Nanobody mutations against a DjlA N-terminal domain-containing protein

An arginine projected from one helix of the target, a co-chaperone DjlA N-terminal domain-containing protein from Planctomycetota, at a site that combined greasy side chains with acidic ones. All structures and binding changes described here were predicted by computer, and none was measured.

Target sequence: MPQFRAMMERMLADGQIDAQEVEELRAFLYADGKIDRKEAEFLLELHRRIERVTPAFERFFYQAIKSHILTDGAIDREEVTWLRSMILADGKVDEREKKLLRELKGEAKAISPEFDQLYAECILA

Starting nanobody: QVQLQESGGGSVQAGGSLRLSCVASGSIKRVFMMDWYRQAPGKQRELVAGIFSAGLTKYGDFVKGRFTISRDNAKNTVYLQMDSLKPEDTAVYYCAAIIKDRGGDSGEYWGHGTQVTVSS

Structure prediction before any mutation:
């Protein structure tokens, strides 16, 4: 995303994001108490480009994605479409993505049929 | 509605010093980071130094030890103290920042640049 290019370049300079940089990123992104779609898409692109994902960044990443999806407590069709593209990009679902899906199902106040389908595809497969 | 304005550029002889300033103004809710980049003719733009809102700094490998970045949060201003200047430091220096505006939108902003010329 052009509006975050300088930030991405700086954070990818050594191929990883350390815990101190995660805290700076957290403070910025959560300035309004929540993460919007542009910010979530930035995090997704950043995750794709990191050469070596640190445990601190991985934990922050999934927490932020979950927080974004659950902003209004509902997981609607549009959010499922976005989740599907993220989780199934390489045709496989890893354990961290399964954990994310389980947490979303347990914490959402309203769940769409599209989410139940995605959940079945990823968890019961 | 956010603007960045650099100042402090100029000409100096090798071994000299300059101090660059960059002021962010306008509809600002939060400044995430402020950076200095430079670009010499025929070369790609490169990071000189950057500073996050909480004070974490990073420097390009070529300037380590000679330049110091600092900030004044109350004025939304970043400074670059440039010591022991070399002719190789001749370039246009740009201020860049990631800022969340008062509407909640985050964006990347750039100044117009200030020329630094270092003579032998």
């Amino acid at each position: 995303m052009p509006q975050f290019r300088a930030m991405m370049e700086r954070m990818l300079a050594d191929g990883q994001i350390d815990a101190q940089e995660v805290e700076e990123l957290r403070a910025f992104l959560y300035a309004d108490g929540k993460i919007d779609r542009k910010e979530a898409e930035f995090l997704l692109e950043l995750h794709r480009r990191i050469e070596r994902v640190t445990p601190a960044f991985e934990r922050f990443f999934y927490q932020a994605i979950k927080s974004h999806i659950l902003t209004d407590g509902a997981i609607d069709r549009e959010e499922v479409t976005w989740l599907r593209s993220m989780i199934l990009a390489d045709g496989k679902v890893d354990e961290r993505e399964k954990k994310l899906l389980r947490e979303l199902k347990g914490e959402a106040k309203a769940i769409s049929p599209e989410f139940d389908q995605l959940y079945a595809e990823c968890i019961l497969a | 509605q956010v603007q960045l304005q650099e100042s402090g550029g100029g000409s100096v002889q090798a071994g000299g010093s300059l101090r660059l300033s960059c002021v962010a103004s306008g509809s600002i809710k939060r400044v995430f980071m402020m950076d200095w980049y430079r670009q010499a003719p025929g070369k790609q733009r490169e990071l000189v130094a950057g500073i996050f809102s909480a004070g974490l700094t990073k420097y390009g490998d070529f300037v380590k030890g000679r330049f110091t970045i600092s900030r004044d949060n109350a004025k939304n201003t970043v400074y670059l103290q440039m010591d022991s200047l070399k002719p190789e430091d001749t370039a246009v220096y740009y201020c860049a920042a990631i800022i969340k505006d008062r509407g909640g939108d985050s964006g990347e902003y750039w100044g117009h640049g200030t020329q630094v010329t270092v003579s032998s």

Numbering ran sequentially along each chain, not by an antibody scheme. The arginine, target R10, formed a salt bridge with binder D35. Binder F32, M33, F52 and I98 covered a nonpolar patch made of target F4, A6, M7, M11 and F28. Around it, binder K29, K58 and K100 met target acids, and binder E108 paired with target R5. Each trial introduced mutations into the parent, the best nanobody so far, and was compared with it.

Trial 1. F32H+L56A+K100L+S106T was predicted to impair binding. In the parent, binder F32 lay against target M7, E24 and F28, and binder L56 against target Q20. Binder K100 formed salt bridges with target D32 and E39, and binder S106 hydrogen-bonded to the latter. The variant could not be placed reliably, so its contacts were unknown. Lost charge pairing and a more polar ring were both plausible costs.

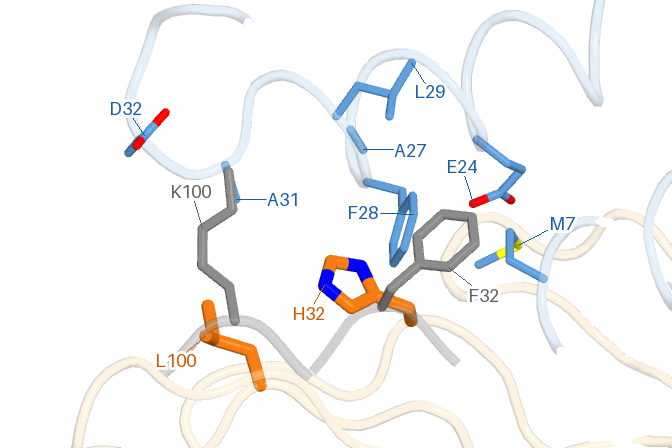
F32H+K100L near target M7, F28 and D32, with old side chains in gray, new ones in orange and target residues in blue. In every panel, a dashed line is a polar contact in that particular model; the text goes by what most predictions agree on, which may be fewer bonds.

Trial 2. M33S+K58E underperformed in silico. Binder M33 in CDR1 had covered target A6 and M7, which a small, polar serine would do poorly. In CDR2, K58E put a negative charge where lysine had paired with target E21. Repulsion was a reasonable suspicion, but no trustworthy complex was obtained to check it.

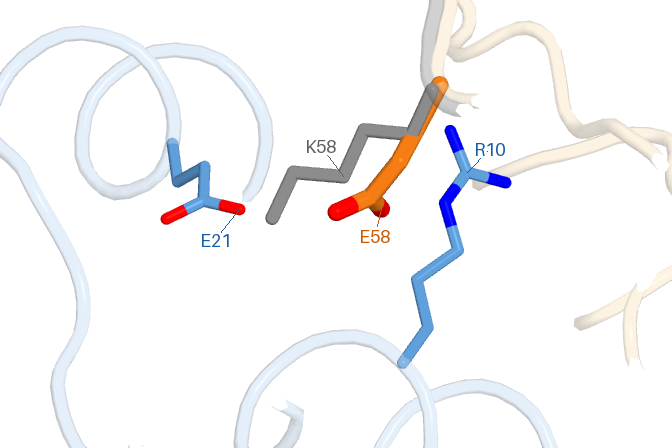
K58E near target R10 and E21, with the variant laid onto the parent's pose.

Trial 3. F32Y+L56I+K100L+E108D was predicted to be damaging, and its position on the target was uncertain. Three mutations were conservative, although shortening binder E108 in CDR3 may have strained its salt bridge with target R5 and its hydrogen bond to the backbone of target A6. As in trial 1, leucine could not replace the charge of binder K100.

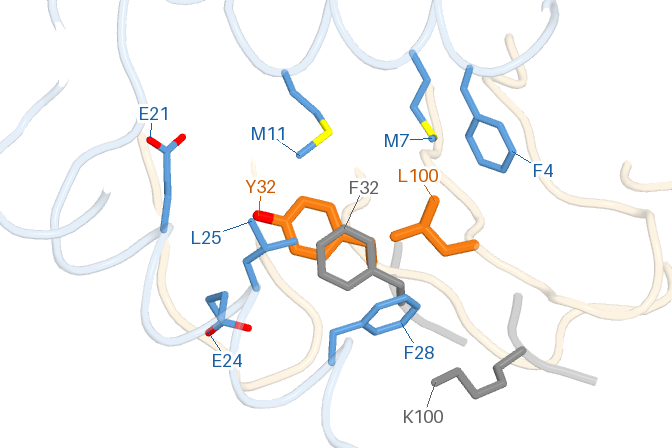
F32Y+K100L with target M7, E24 and F28 among the residues drawn.

Trial 4. D35S+L56F underperformed the parent in silico. Serine at binder position 35 could still hydrogen-bond, but offered no charge to target R10. Phenylalanine put a rigid ring where binder L56 had rested against target Q20. Without a dependable model of the complex, neither effect could be confirmed.

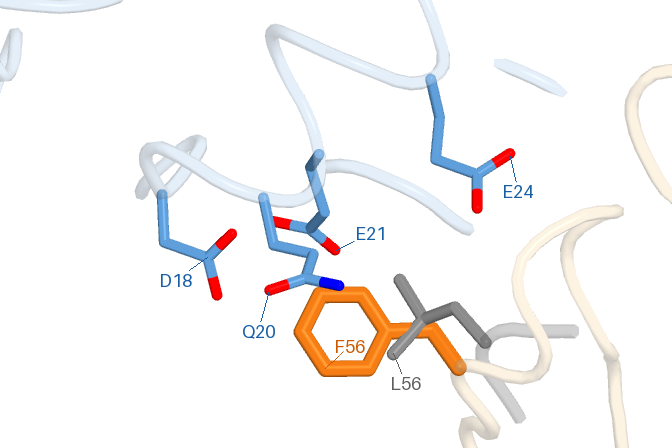
L56F beside target Q20, E21 and E24.

Trial 5. For F32Y+K58L, the prediction was impaired binding. Tyrosine added a hydroxyl to the binder ring next to target M7 and F28, where a polar group might lack a partner. Leucine gave up the salt bridge from binder K58 to target E21. The binding mode was unresolved, and either mutation could have been responsible.

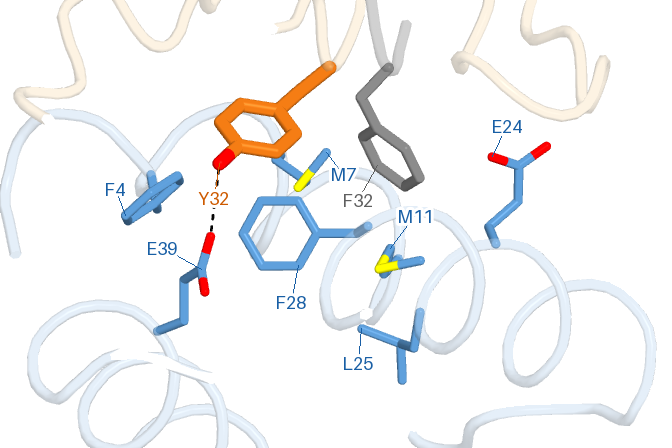
F32Y among target M7, M11, E24 and F28.

Trial 6. F32Y+M33R+K58I+S106E was predicted to be damaging and yielded no credible placement. Arginine at binder position 33 brought a charge to the nonpolar target A6 and M7, close to the like-charged target R10. Glutamate replaced the binder serine that had hydrogen-bonded to target E39, inviting repulsion there too. Isoleucine could not preserve the salt bridge to target E21. The design stayed at its starting sequence.

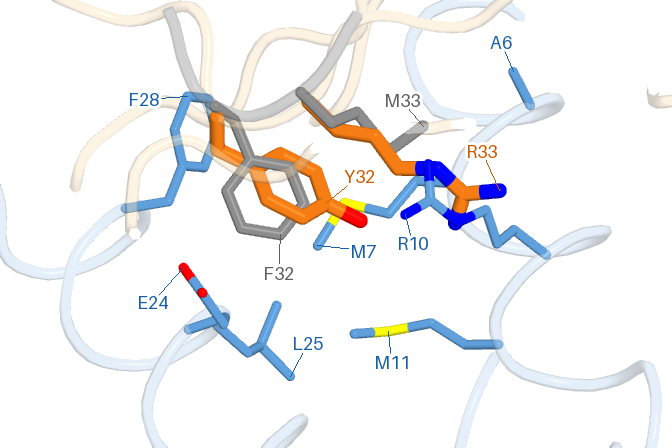
F32Y+M33R near target M7, R10 and F28, with the variant laid onto the parent's pose.

Trial 7. S106G+E108Q outperformed the parent by a wide margin in silico and replaced it. Binder S106 had touched target F4 and F28 and hydrogen-bonded to target E39, whereas glycine only grazed target P2 and Q3. Binder Q108 rested against target A6, without the former salt bridge to target R5. The nanobody shifted on the target, and binder F32 gained contact with target M11. The local contacts, mostly losses, did not explain the gain, which may have come from the repositioning.

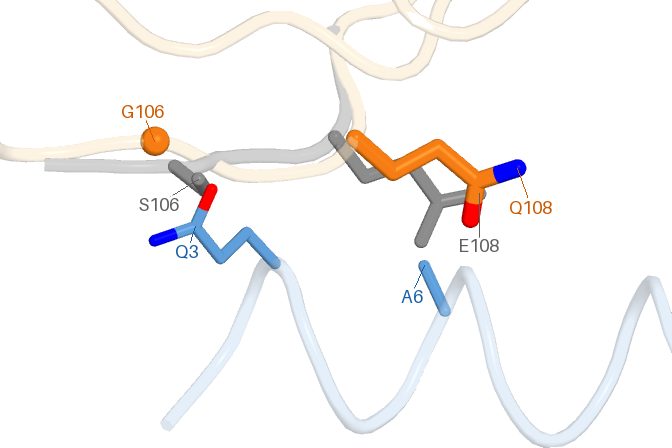
S106G+E108Q near target Q3 and A6, with the old binder laid onto the new pose.

Trial 8. M33L+A54L+I98F+Q108E was predicted to be advantageous and became the parent. In the shifted complex, binder M33 had rested on target R10, while leucine also reached target A6 and M7. Binder L54 kept alanine's backbone hydrogen bond to target E24 and added packing against target E23, E24 and A27. At binder position 98, isoleucine had touched target A6 and M7, and phenylalanine now met target F4, M7 and F28. The restored binder E108 made only faint contact with target R5 and A6.

Elsewhere, binder Y37 gained a hydrogen bond to target R10, and binder F52 gained contact with target M7 and R10. Binder R30 and F32 lost touch with target F28 and M11, respectively. Fuller coverage of the nonpolar surface was a likely benefit, but no single mutation could be credited.

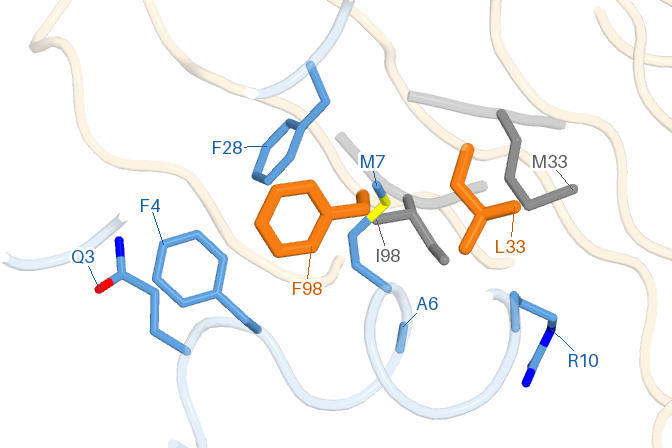
I98F+M33L against target F4, A6, M7, R10 and F28.

Trial 9. S53T+L54E was predicted to impair binding severely. Both CDR2 positions kept their backbone hydrogen bonds to target E24. Binder E54 still touched target E24 and A27 but, unlike leucine, missed target E23, and binder L33 lost contact with target A6. A new carboxylate beside the target's glutamates was probably unfavorable, although the threonine was not tested separately.

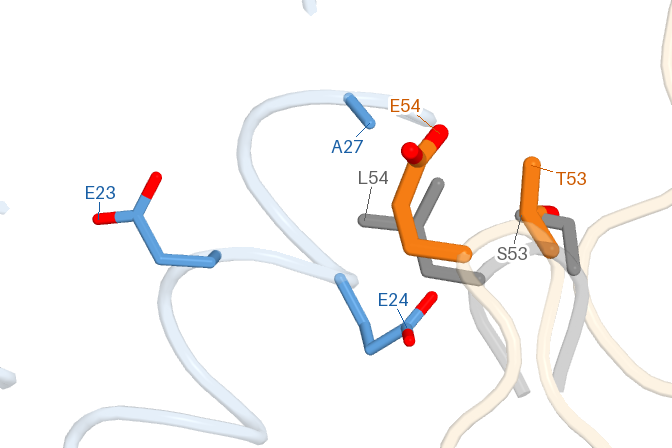
L54E+S53T beside target E23, E24 and A27.

Trial 10. G106S was predicted to improve binding and was carried forward. Serine made the same backbone hydrogen bond to target Q3 as glycine had, and binder K100 gained packing against target D32. The contacts offered little explanation, though serine may have steadied CDR3 by being less flexible. Both mutations from trial 7 had now been reversed, so neither was needed in this later background.

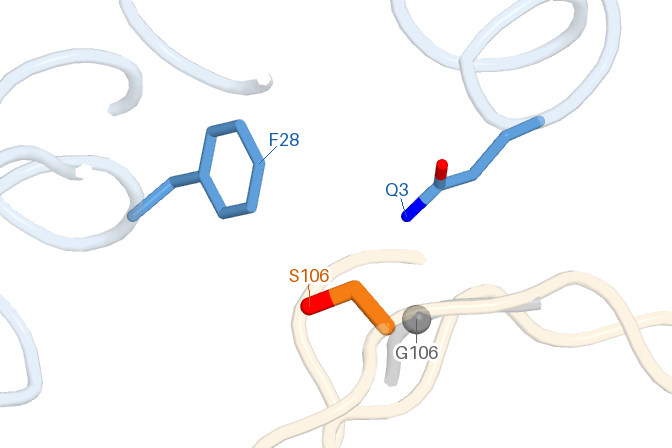
G106S with target Q3 and F28.

Trial 11. L33M+F52R+S53T+K100T underperformed badly in silico. Binder F52 had spanned target M7, R10, M11 and E24, but arginine touched only the last. Binder T100 merely brushed target F28, forfeiting lysine's salt bridges with target D32 and E39. Binder M33 missed target A6, while binder T53 kept the backbone hydrogen bond to target E24.

The nanobody moved, bringing binder R30 against target F28 and A31 and into a salt bridge with target D32. It also separated binder F32 from target A31, binder L47 from target R10, and binder E108 from target R5, with which it had again been paired. The new contacts apparently could not offset these losses.

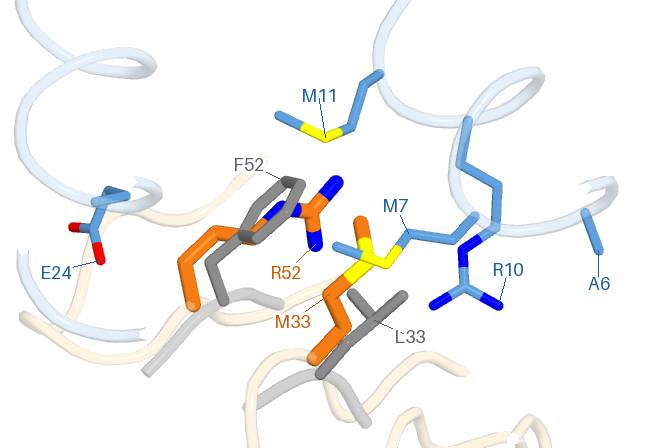
F52R+L33M near target A6, M7, R10, M11 and E24.

Trial 12. F52L+L54Y was predicted to be highly damaging, with no convincing arrangement of the two proteins. Leucine kept binder position 52 hydrophobic but lacked the broad ring that had covered target M7 and M11. Tyrosine was bulkier than the binder leucine lying along target E23, E24 and A27. Shape may therefore have mattered in CDR2 as well as hydrophobicity.

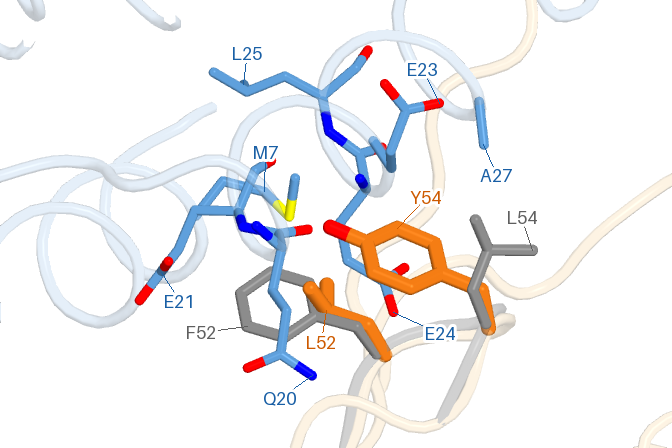
F52L+L54Y near target M7, E23, E24 and A27, with the variant laid onto the parent's pose.

Trial 13. F32Y+D35T+F52M+F98T greatly underperformed in silico, and its modelled complex was unreliable. The mutations removed the binder rings at positions 52 and 98, which had shared target M7, along with the charge facing target R10. They also added a hydroxyl to binder F32, by then resting against target F28 and A31. Too much changed at once to identify a cause.

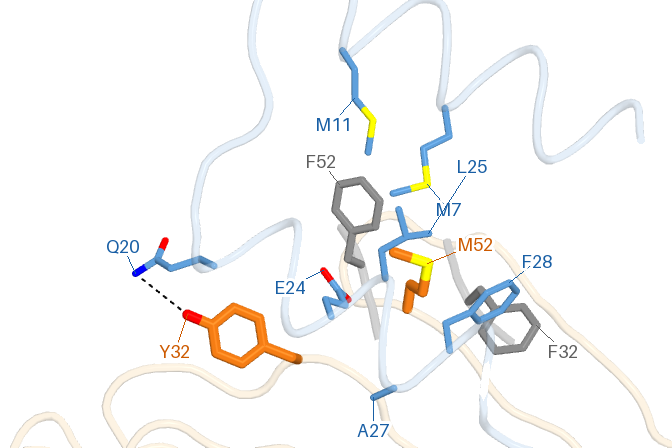
F52M+F32Y near target M7, M11, E24 and F28.

Trial 14. K29R+F98I was predicted to impair binding. Arginine in CDR1 preserved the salt bridge with target D32. Isoleucine touched target Q3 and A6 instead of target F4, M7 and F28, where binder F98 had sat. Binder K100 also lost its packing against target D32 and its salt bridge with target E39. Withdrawal from the nonpolar patch seemed the likelier cause, consistent with trial 8, though neither trial isolated position 98.

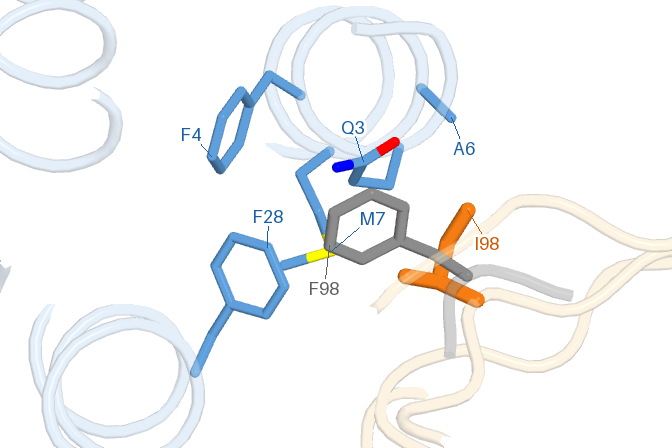
F98I among target Q3, F4, A6, M7 and F28.

Trial 15. A large loss of binding was predicted for K29Y+D35E+F52S+E108D, which could not be positioned with any certainty. Tyrosine removed a positive partner of target D32, and serine stripped away the ring over target M7 and M11. The binder acids facing target R10 and R5 kept their charge but changed length, which may have disturbed those salt bridges.

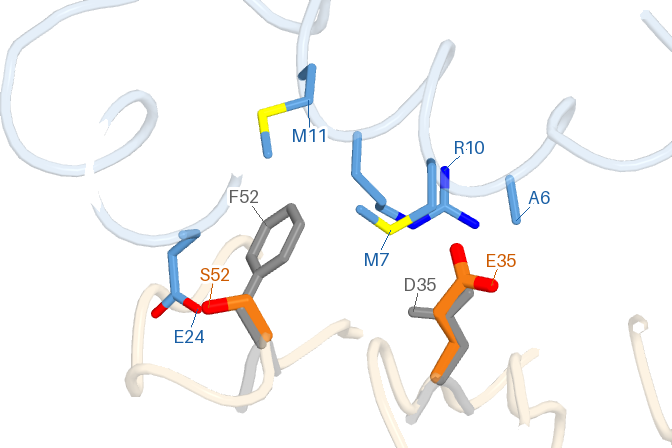
F52S+D35E near target M7, R10 and M11, with the variant laid onto the parent's pose.

Trial 16. D35P+S53L was predicted to be severely damaging. Proline removed the charge paired with target R10 and could have distorted the binder strand carrying it. Leucine added bulk where the backbone of binder S53 had hydrogen-bonded to target E24. Both explanations remained conjectural, because the model did not settle on a complex.

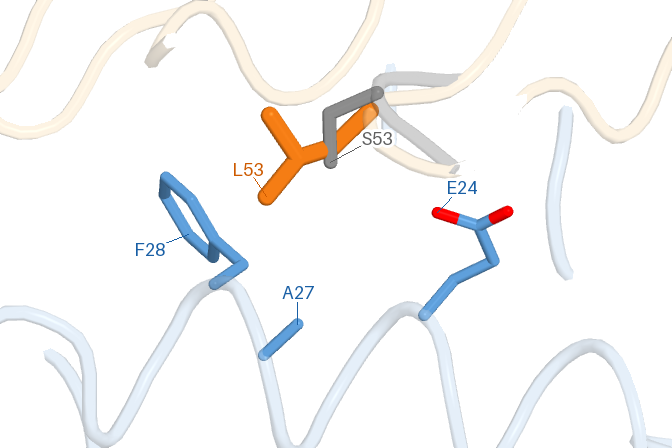
S53L near target E24, A27 and F28.

Trial 17. F32W+G55T underperformed in silico. Tryptophan touched target F28 and A31 just as phenylalanine had, and threonine retained glycine's backbone hydrogen bond to target E24. Further away, binder K100 lost its packing against target D32 and its salt bridge with target E39. The contacts at the mutated positions did not explain the decline, but added bulk may have subtly displaced the loops.

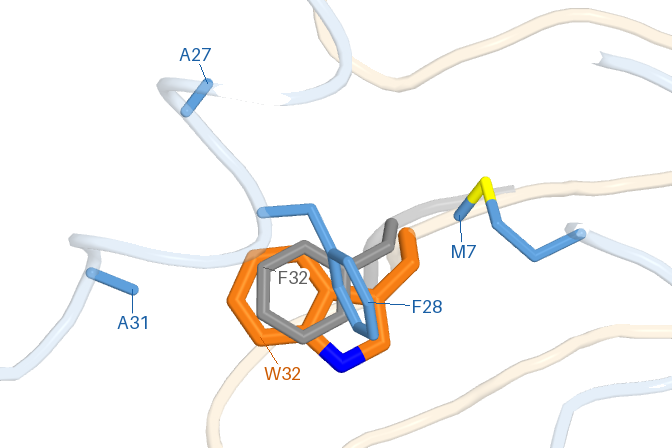
F32W beside target M7, A27, F28 and A31.

The best design overall was the trial 10 variant, which far outperformed the starting nanobody in silico and had a confidently predicted interface. Its only net changes were M33L+A54L+I98F.

Final nanobody: QVQLQESGGGSVQAGGSLRLSCVASGSIKRVFLMDWYRQAPGKQRELVAGIFSLGLTKYGDFVKGRFTISRDNAKNTVYLQMDSLKPEDTAVYYCAAFIKDRGGDSGEYWGHGTQVTVSS

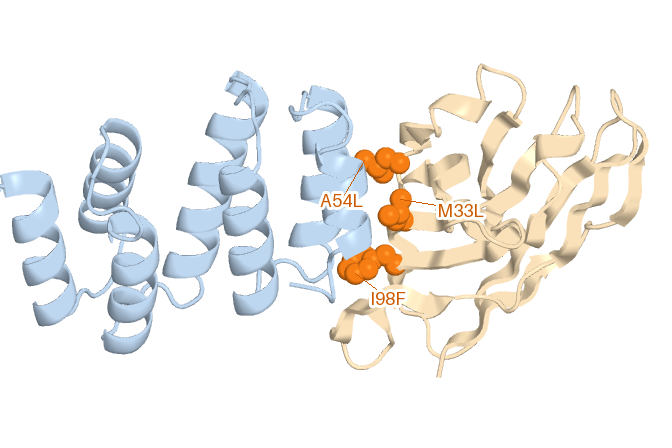
The final complex, with the target in pale blue, the binder in pale orange and side chains that differ from the start as orange spheres.

Taken together, the predictions favored a hydrophobic center on the binder. Phenylalanines at positions 32, 52 and 98 and leucine at 33 covered target F4, A6, M7, M11, F28 and A31. Target R10 was held by the carboxylate of binder D35, a hydrogen bond from binder Y37 and packing from binder L47. The backbone of binder residues 53 to 56 hydrogen-bonded to target E24, with leucines at 54 and 56 lying along that helix. At the rim, binder K29 and K100 paired with target D32, K100 also with target E39, binder K58 with target E21, and binder E108 with target R5. Serine was preferred to glycine at binder position 106 in the final background.

The predictions disfavored variants that replaced the central phenylalanines or D35, removed the rim lysines, or placed acids beside the target's glutamates. Because those mutations always came in combinations, the evidence supported the overall pattern more firmly than any single position: close-fitting nonpolar side chains in the middle, an acid facing target R10, and positive charges along the acidic edge.